# Designing a minibinder for a Pirellulaceae DUF2383 domain-containing protein

Target sequence: MTTSTNDLLNRLQILLERSLPMYLSYAPPHTLKSQSGVLSVLSQMVEDQKRAVDRISLLIAENGGVVDHGEFPITFTSLHDLSAEYLVKMTIERQKRTITAIEKIADQLTFAPFAQGLAREVIGEAKGHLENLEELERDLAATPA

Starting binder sequence: MLRKIARIIAELYKEVLDENPGLSYGKRFNEVKKRFKERLKEEGIELPEEKAGVFAALAFDILQRMKEKGKLEVNEETIEKLLKIFRRGN

Predicted complex (target, then binder):
């Protein structure tokens, strides 16, 4: 069975659109409201990811495909009582899994070089986001509220 | 034009690597991509931004793999390898 380029691109954009940073921007827990540093890092991730999703959606449409934005995991609805430190840790662990998933998608795009390049660009940005999250986690540990 | 683009990205990759060998994968990629887009403007090369990012990512993937294997050299063989990928994606 051959997975189509558009199927892989839809998987890619769902990984970004329905990621934890996007959810936390959509429905921010009260525990984050006083955490301007956390909110700033998440906002930059969200801005980059929205731009990537727009580019991926456009490519799917240009290829004659149907764009599928998916839905947030239902488990995200239980996060609003968690501490900022715990949310950042959870975001880091999920980002690592997301990067692995995108790498697998990119590896399957060998015969669609432009789509593969776009997936590789997303990987590069996601790894930068991961490092920013890890720096944030260290900063939170160094300056407890 | 593609050969010039490949040479620019490869030179920028080496430059960023030499300036900060300990830079993370993601930060190195973002810096190379940023400098590539700036260089395109400086040299008046017309390339849509979405293609510029894609070319930067395709080249970066190859160059980073070469660096990880201890085989990174910015020479004509490397440029031809990048060209092959660019031509398929163009």
């Amino acid at each position: 069975m051959t997975t189509s380029t558009n199927d892989l691109l839809n998987r890619l954009q769902i990984l970004l659109e329905r990621s934890l940073p996007m959810y936390l921007s959509y429905a921010p827990p009260h525990t984050l409201k006083s955490q301007s540093g956390v909110l700033s890092v998440l906002s930059q991730m969200v801005e980059d990811q929205k731009r990537a999703v727009d580019r991926i959606s456009l490519l799917i449409a240009e290829n004659g495909g149907v764009v599928d934005h998916g839905e947030f995991p239902i488990t995200f609805t239980s996060l609003h009582d968690l501490s900022a430190e715990y949310l950042v840790k959870m975001t880091i662990e999920r980002q690592k899994r997301t990067i692995t998933a995108i790498e697998k998608i990119a590896d399957q795009l060998t015969f669609a070089p432009f789509a593969q390049g776009l997936a590789r660009e997303v990987i590069g940005e996601a790894k930068g986001h991961l490092e920013n999250l890890e720096e944030l986690e260290r900063d939170l540990a160094a300056t407890p509220a | 034009m593609l050969r010039k683009i490949a040479r620019i990205i490869a030179e920028l990759y080496k430059e960023v690597l030499d300036e900060n060998p300990g830079l993370s994968y993601g930060k190195r990629f973002n810096e190379v991509k940023k400098r590539f887009k700036e260089r395109l403007k400086e040299e008046g090369i017309e390339l849509p931004e979405e293609k510029a990012g894609v070319f930067a990512a395709l080249a970066f993937d190859i160059l980073q793999r070469m660096k990880e294997k201890g085989k990174l050299e910015v020479n004509e063989e490397t440029i031809e390898k990048l060209l092959k990928i660019f031509r398929r994606g163009n």

All structures and binding outcomes here are computed predictions, not measurements.

## Binder helix 2 and its surroundings

Problem: Does G26E+K27R make the starting binder, our initial baseline, less sticky toward the target?

Solution: Yes, it is predicted to be far less sticky. In the baseline, G26 grazes target G124, K127 and G128, while K27 rests on target E131 and hydrogen-bonds to N132. The candidate has no reliable docking position. Arginine keeps lysine's charge, so crowding by the glutamate is the likelier cause, though the pair cannot prove it.

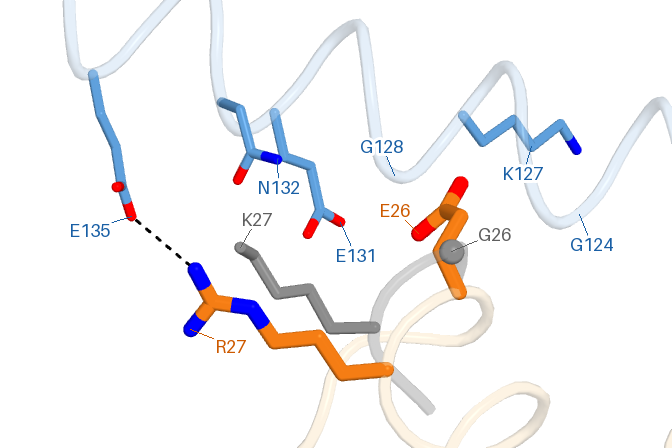
G26E+K27R near target K127, G128, E131 and N132, with old side chains gray, new ones orange and target residues blue. Dashes in these pictures mark polar contacts in a single prediction; the text follows the consensus of the predictions, so the two can differ.

Problem: Would F29L+R65Y lose grip on the target?

Solution: Yes, its modelled grip loosens sharply. Binder F29 lies against target E121 and G124, and binder R65 sits near the like-charged target R120. Removing that repulsion sounds helpful, yet no dependable complex emerges. Leucine may cover the surface less well than a flat ring.

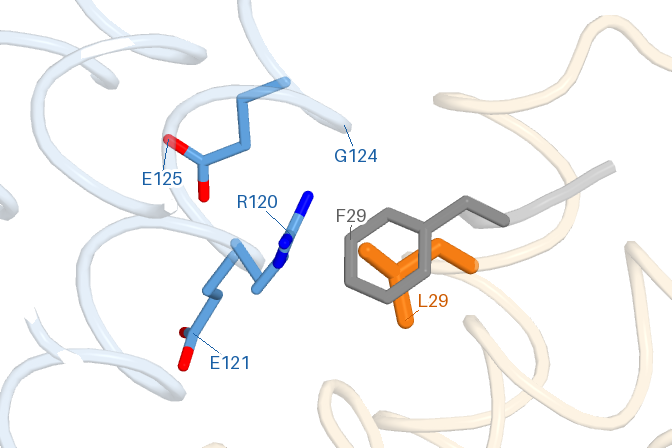
F29L beside target E121 and G124.

Problem: If the budget covers only variants that improve binding, does E50F+A57G qualify?

Solution: It doesn't; predicted binding is flat, so the baseline stays. On binder helix 3, F50 trades a backbone hydrogen bond to target R55 for packing against R55, F114 and L118. G57 only brushes target R120 and E121, where alanine packed. The changes may both be neutral, or may cancel.

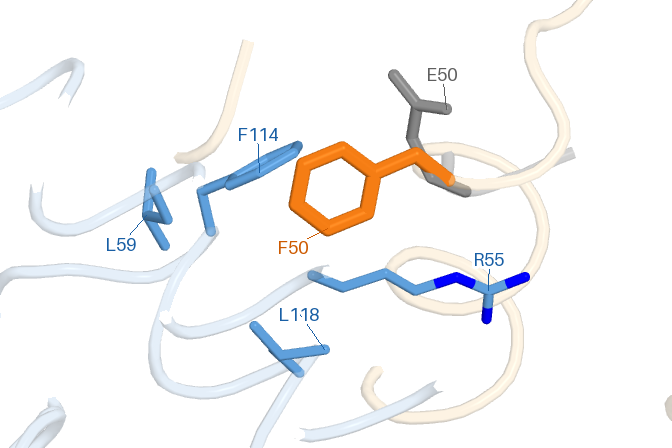
E50F beside target R55, F114 and L118.

Problem: What is F29K likely to do to binding?

Solution: It is predicted to diminish it greatly. Lysine might seem a good partner for target E121, but the candidate finds no convincing pose. Target G124 has no side chain, so it probably leaves a flat patch that a ring covers better than a flexible, charged chain.

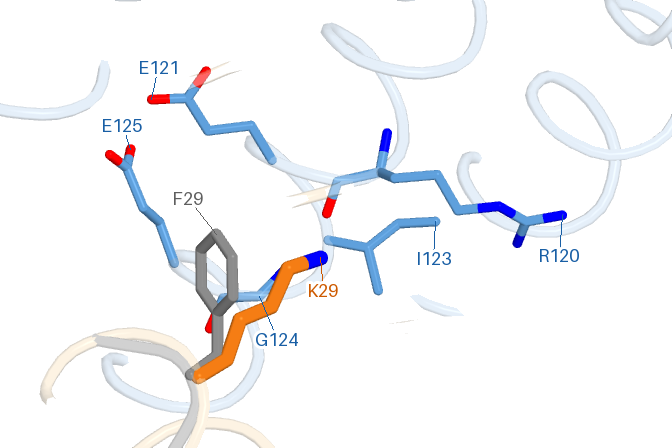
F29K laid onto the baseline pose near target E121, G124 and E125.

## Contacts around target R55, R120 and K127

Problem: Is Y25D+E50Q predicted to bind more strongly?

Solution: No, it appears to bind more weakly. Binder Y25 leans on target K127, which the shorter aspartate hardly reaches despite its opposite charge. Q50 keeps the backbone hydrogen bond to target R55 and adds packing on F114, but gives up a negative charge. Either loss could matter.

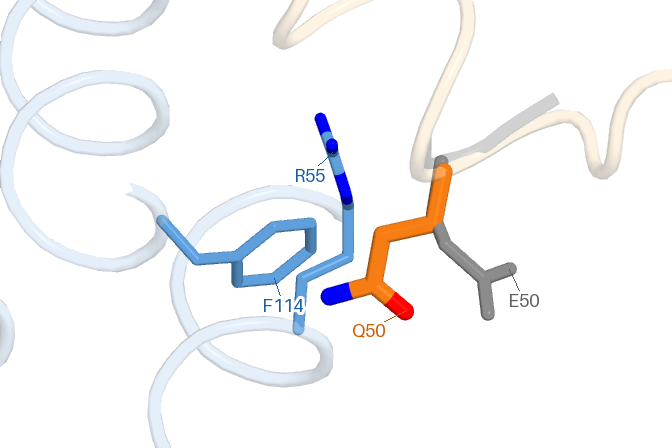
E50Q beside target R55 and F114.

Problem: Does E50D+D61H make the binder less sticky?

Solution: No, it is predicted to be stickier, and it becomes the baseline. D50 keeps the backbone hydrogen bond and adds a salt bridge to target R55, perhaps because the shorter acid is better placed. H61 still packs against target R120 but loses aspartate's salt bridge, while the unfavorable approach of binder R65 to R120 disappears. Neither change can be credited alone.

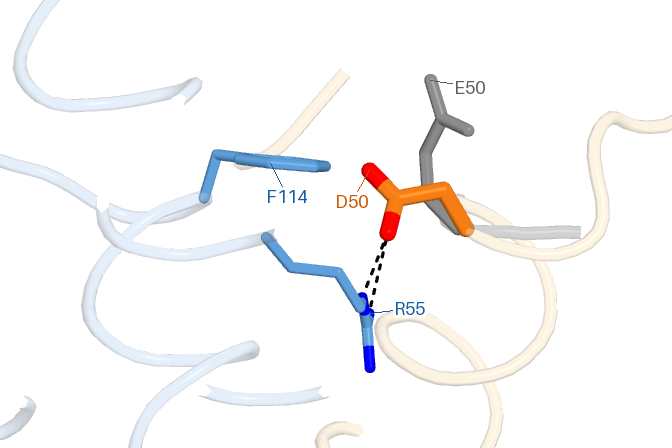
E50D beside target R55 and F114.

Problem: Would G26S+D50A lose grip?

Solution: Yes, its computed grip loosens. S26 gains packing on target K127 and a hydrogen bond to E131, but A50 loses both bonds to target R55. Binder K27 and K33 also lose salt bridges to target E135 and E125, while binder L58 and R88 gain packing elsewhere. This suggests that the binder shifts, giving up more than it gains.

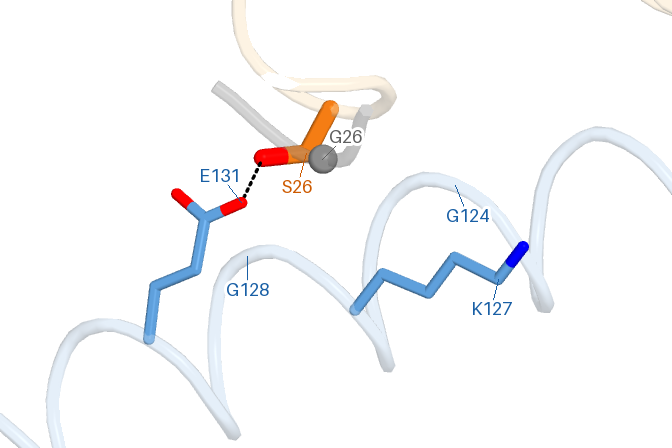
G26S beside target K127, G128 and E131.

## The binder's glycines and their neighbors

Problem: Does G26E alone earn a place in a budget for improved binders?

Solution: It doesn't; predicted binding plunges, with no credible pose. The change is therefore harmful even without K27R. Binder position 26 faces target G124 and G128, where the helices probably come too close to admit a long side chain.

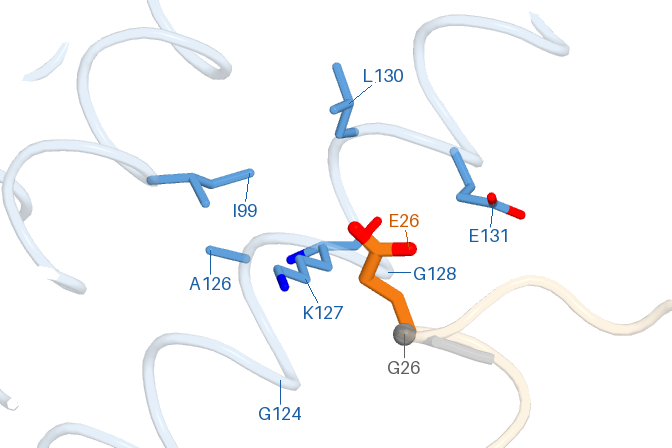
G26E laid onto the baseline pose near target G124, K127 and G128.

Problem: What is A57G likely to do to binding?

Solution: It is predicted to enhance it, and the change joins the baseline. Glycine only skims target G117, R120 and E121, and binder R88 loses its packing on target P113, but binder H61 gains a hydrogen bond to target R120. Removing a methyl group may let helix 3 settle closer. The earlier flat result with A57G came alongside E50F and on a different baseline.

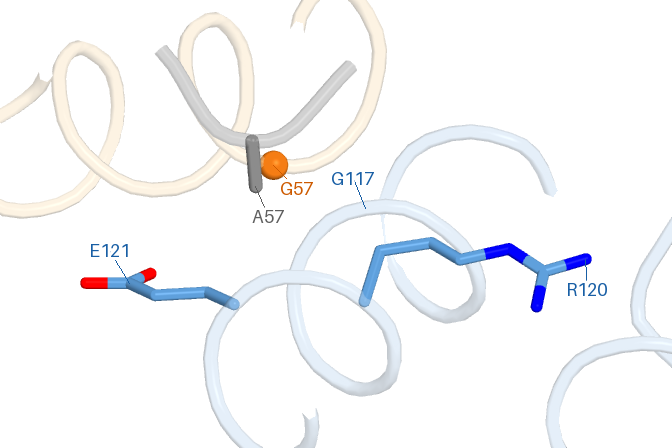
A57G facing target G117, R120 and E121.

Problem: Is F29Y+L58T predicted to bind more strongly?

Solution: No, it appears to bind far more weakly. Y29 keeps the ring's contacts with target E121 and G124 and adds E125. However, T58 scarcely reaches target G117, which leucine covered, and binder K33 stops packing on E121. The smaller, polar threonine may leave a gap, though tyrosine's hydroxyl could also be at fault.

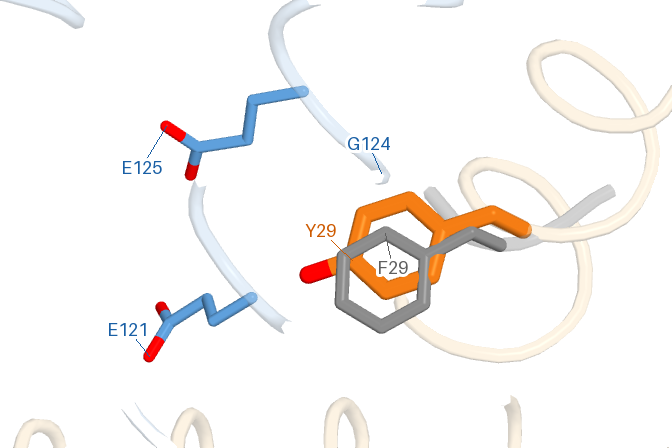
F29Y beside target E121, G124 and E125.

Problem: Does K27Y+F29N make the binder less sticky?

Solution: Yes, the model makes it far less sticky and cannot place it with confidence. Tyrosine cannot reproduce K27's salt bridge to target E135, and the small, polar asparagine removes the ring over target E121 and G124. Both are plausible causes.

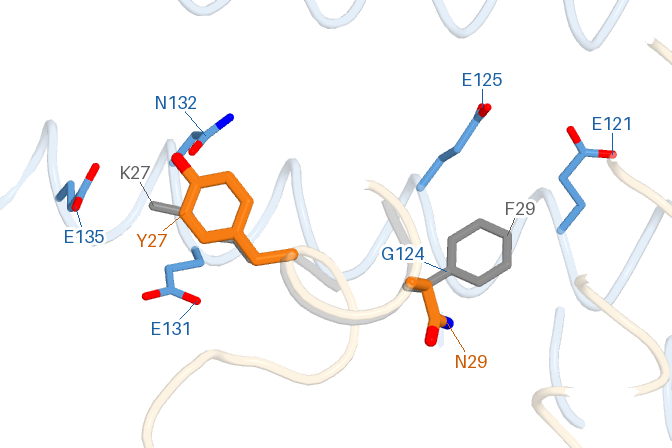
K27Y+F29N laid onto the baseline pose near target E121, G124 and E135.

Problem: Would D50Y+G53N lose grip?

Solution: Yes, its predicted grip loosens drastically, and no reliable complex forms. Tyrosine removes the charge that pairs D50 with target R55. Asparagine adds bulk where binder G53 just brushes target E121. Since the earlier F50 candidate held its ground, crowding at position 53 is a reasonable but unproven suspect.

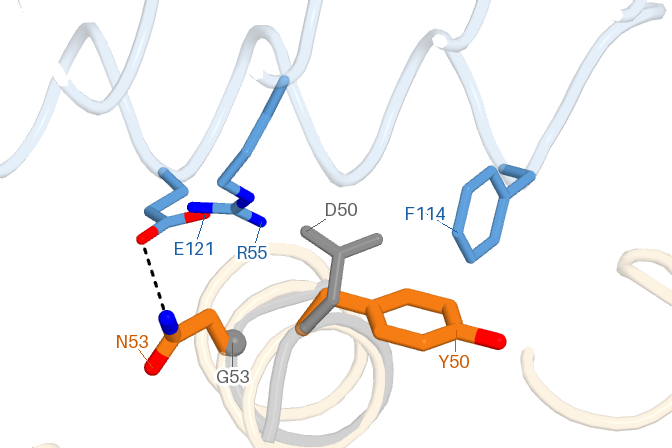
D50Y+G53N near target R55, F114 and E121.

## The loop before binder helix 2, and helix 4

Problem: With room in the budget only for improvements, does S24P+I85L qualify?

Solution: It qualifies; predicted binding rises substantially, and both changes enter the baseline. P24 loses serine's hydrogen bond to target E131 but still packs there. The backbones of binder Y25 and K27 now hydrogen-bond to E131, and K27 also bonds to target N132. Proline may stiffen the loop so that the first turn of helix 2 presents its free NH groups to the glutamate. Binder position 85 has no lasting target contact before or after, though it could contribute indirectly.

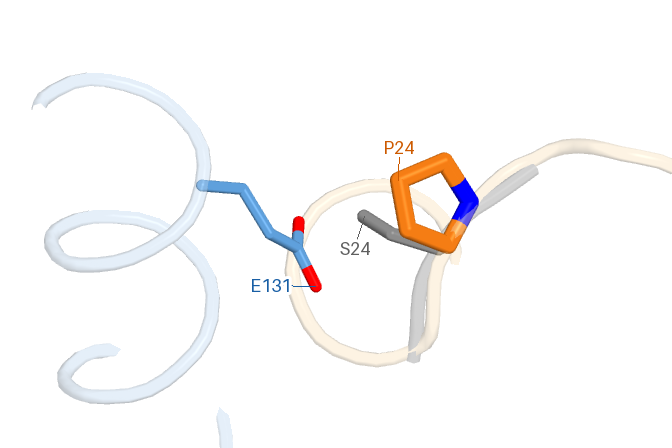
S24P beside target E131.

Problem: What is P24L+R88L likely to do to binding?

Solution: Likely nothing, by prediction, so the baseline stays. L24 still packs on target E131, and L88 packs on target P113 but drops arginine's hydrogen bond to the backbone of T110. Binder Y25 gains contact with target G124, while K27 loses its bond to N132. Proline is apparently not the only workable residue at position 24.

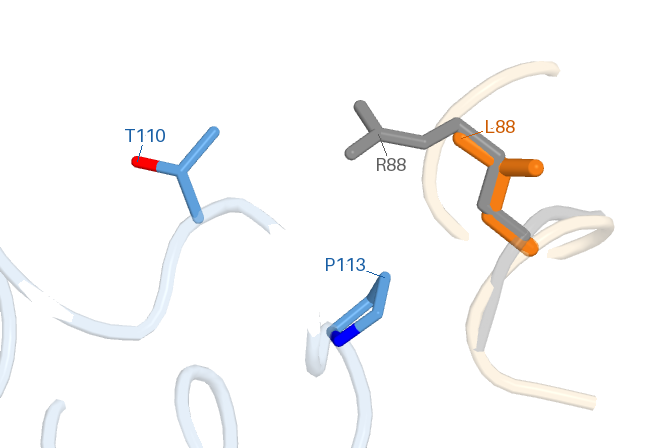
R88L beside target T110 and P113.

Problem: Is G26D+L85W predicted to bind more strongly?

Solution: No, it appears to bind much more weakly, without a trustworthy pose. The baseline's G26 backbone hydrogen-bonds to target E131, so aspartate would bring both bulk and a like charge to that spot. Tryptophan replaces a residue with no steady target contact, but might disturb the binder's fold.

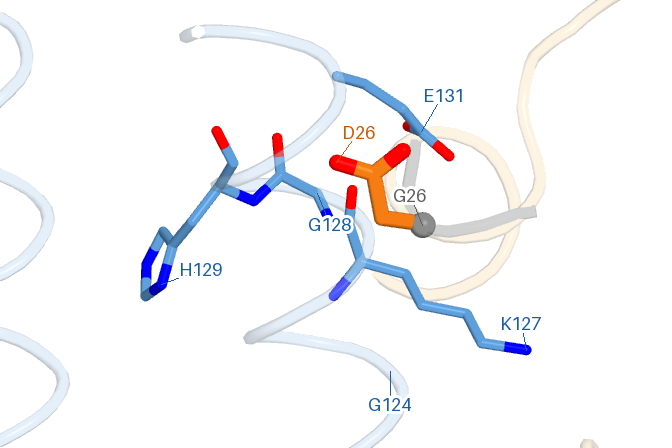
G26D laid onto the baseline pose near target G128 and E131.

## Helix against helix, from target F114 to E131

Problem: Does V54W+L85Y make the binder less sticky?

Solution: Yes, it is predicted to be less sticky. Binder V54 nestles against target F114, G117 and L118. Tryptophan keeps the backbone bond to target E121 and adds a hydrogen bond to F114's backbone, but loses L118. Binder K33 and L58 also stop packing on target E121 and G117, as if the large ring props the helices apart. Y85 makes no lasting target contact, and its share is unknown.

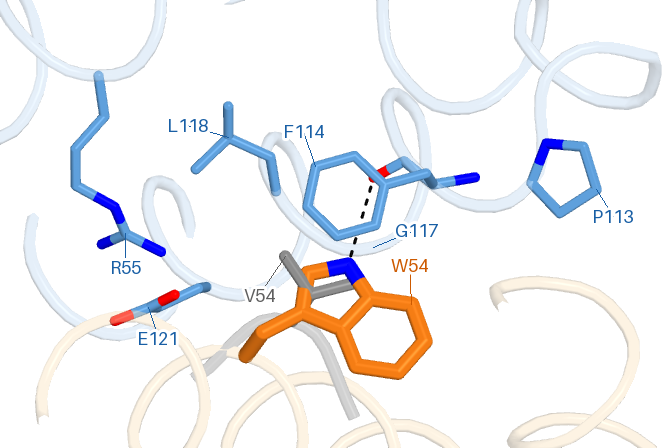
V54W beside target F114, G117 and L118.

Problem: Would G57E lose grip?

Solution: Yes, its modelled grip loosens severely, leaving no convincing pose. Glutamate could in principle pair with target R120, but it would also have to fit against G117 and the like-charged E121. Since even alanine does less well than glycine here, lack of room is the simplest explanation.

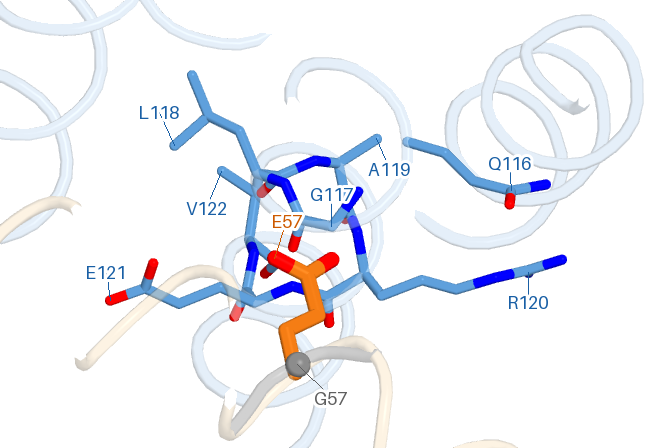
G57E laid onto the baseline pose near target G117, R120 and E121.

Problem: Does G26A qualify for a budget reserved for better binders?

Solution: It doesn't; predicted binding falls steeply. Alanine gains packing on target K127, and binder L58 picks up target Q116. However, the backbone hydrogen bonds from binder positions 25, 26 and 27 to target E131 all vanish, along with P24's packing. One methyl group seems enough to push this helix end out of place.

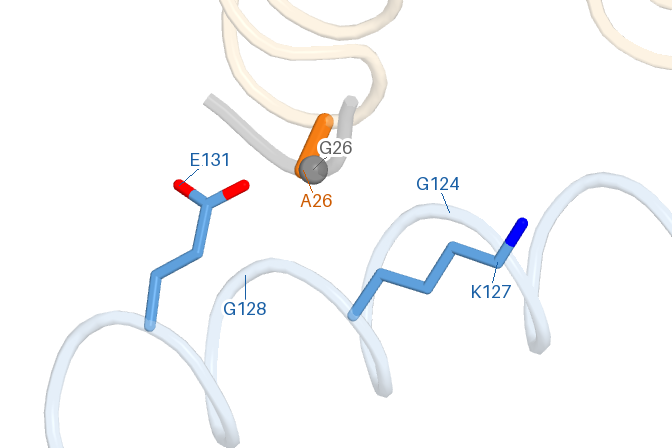
G26A beside target K127, G128 and E131.

Problem: What is K33N+G57Y likely to do to binding?

Solution: It is predicted to diminish it greatly, and no dependable pose remains. Asparagine cannot make K33's salt bridges to target E121 and E125, and tyrosine puts a large ring into the narrow space at position 57. Either could be responsible.

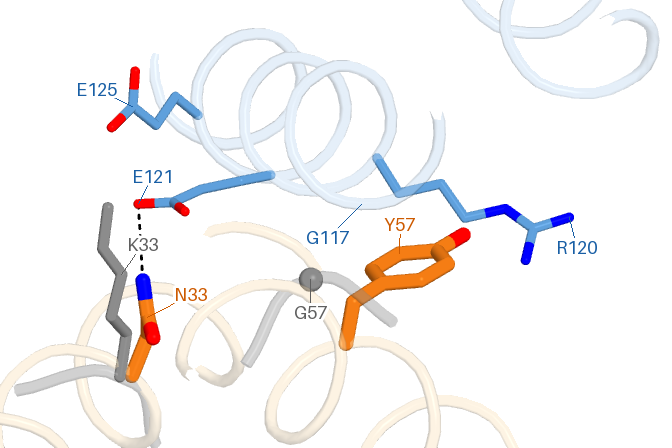
K33N+G57Y near target G117, R120, E121 and E125.

## What this target wants from a binder

The best design carries S24P+E50D+A57G+D61H+I85L. Its modelled interface is confident, and it is predicted to bind far better than the start.

Final binder sequence: MLRKIARIIAELYKEVLDENPGLPYGKRFNEVKKRFKERLKEEGIELPEDKAGVFAGLAFHILQRMKEKGKLEVNEETIEKLLKLFRRGN

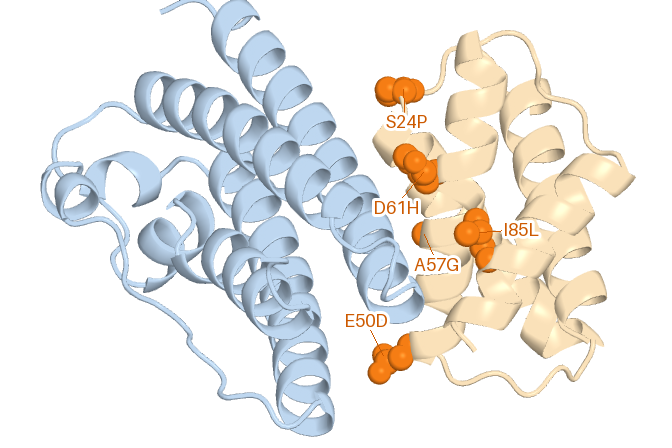
The whole final complex, with the target pale blue, the binder pale orange and side chains that differ from the start as orange spheres.

The predictions favor a close fit along the target helix bearing G117, G124 and G128. Glycine at binder positions 26 and 57 has the clearest support, since even alanine does worse at each. The backbone of binder residues 25 to 27 should stay free to bond with target E131, with proline or possibly leucine at 24.

Around these glycines, the favored design packs Y25 on target K127, F29 on E121 and G124, a compact V54 on F114 and L118, and L58 on G117. Its charges complement the target's, with D50 against R55, K33 against E121 and E125, and K27 against E135, while H61 hydrogen-bonds to target R120. Most of these choices are tested only in pairs, so their individual importance is less certain.

The predictions argue against any side chain at binder positions 26 and 57, against lysine in place of F29 and, more tentatively, against bulk at 53 and 54. They also caution against gaining one local contact at the cost of the close backbone fit.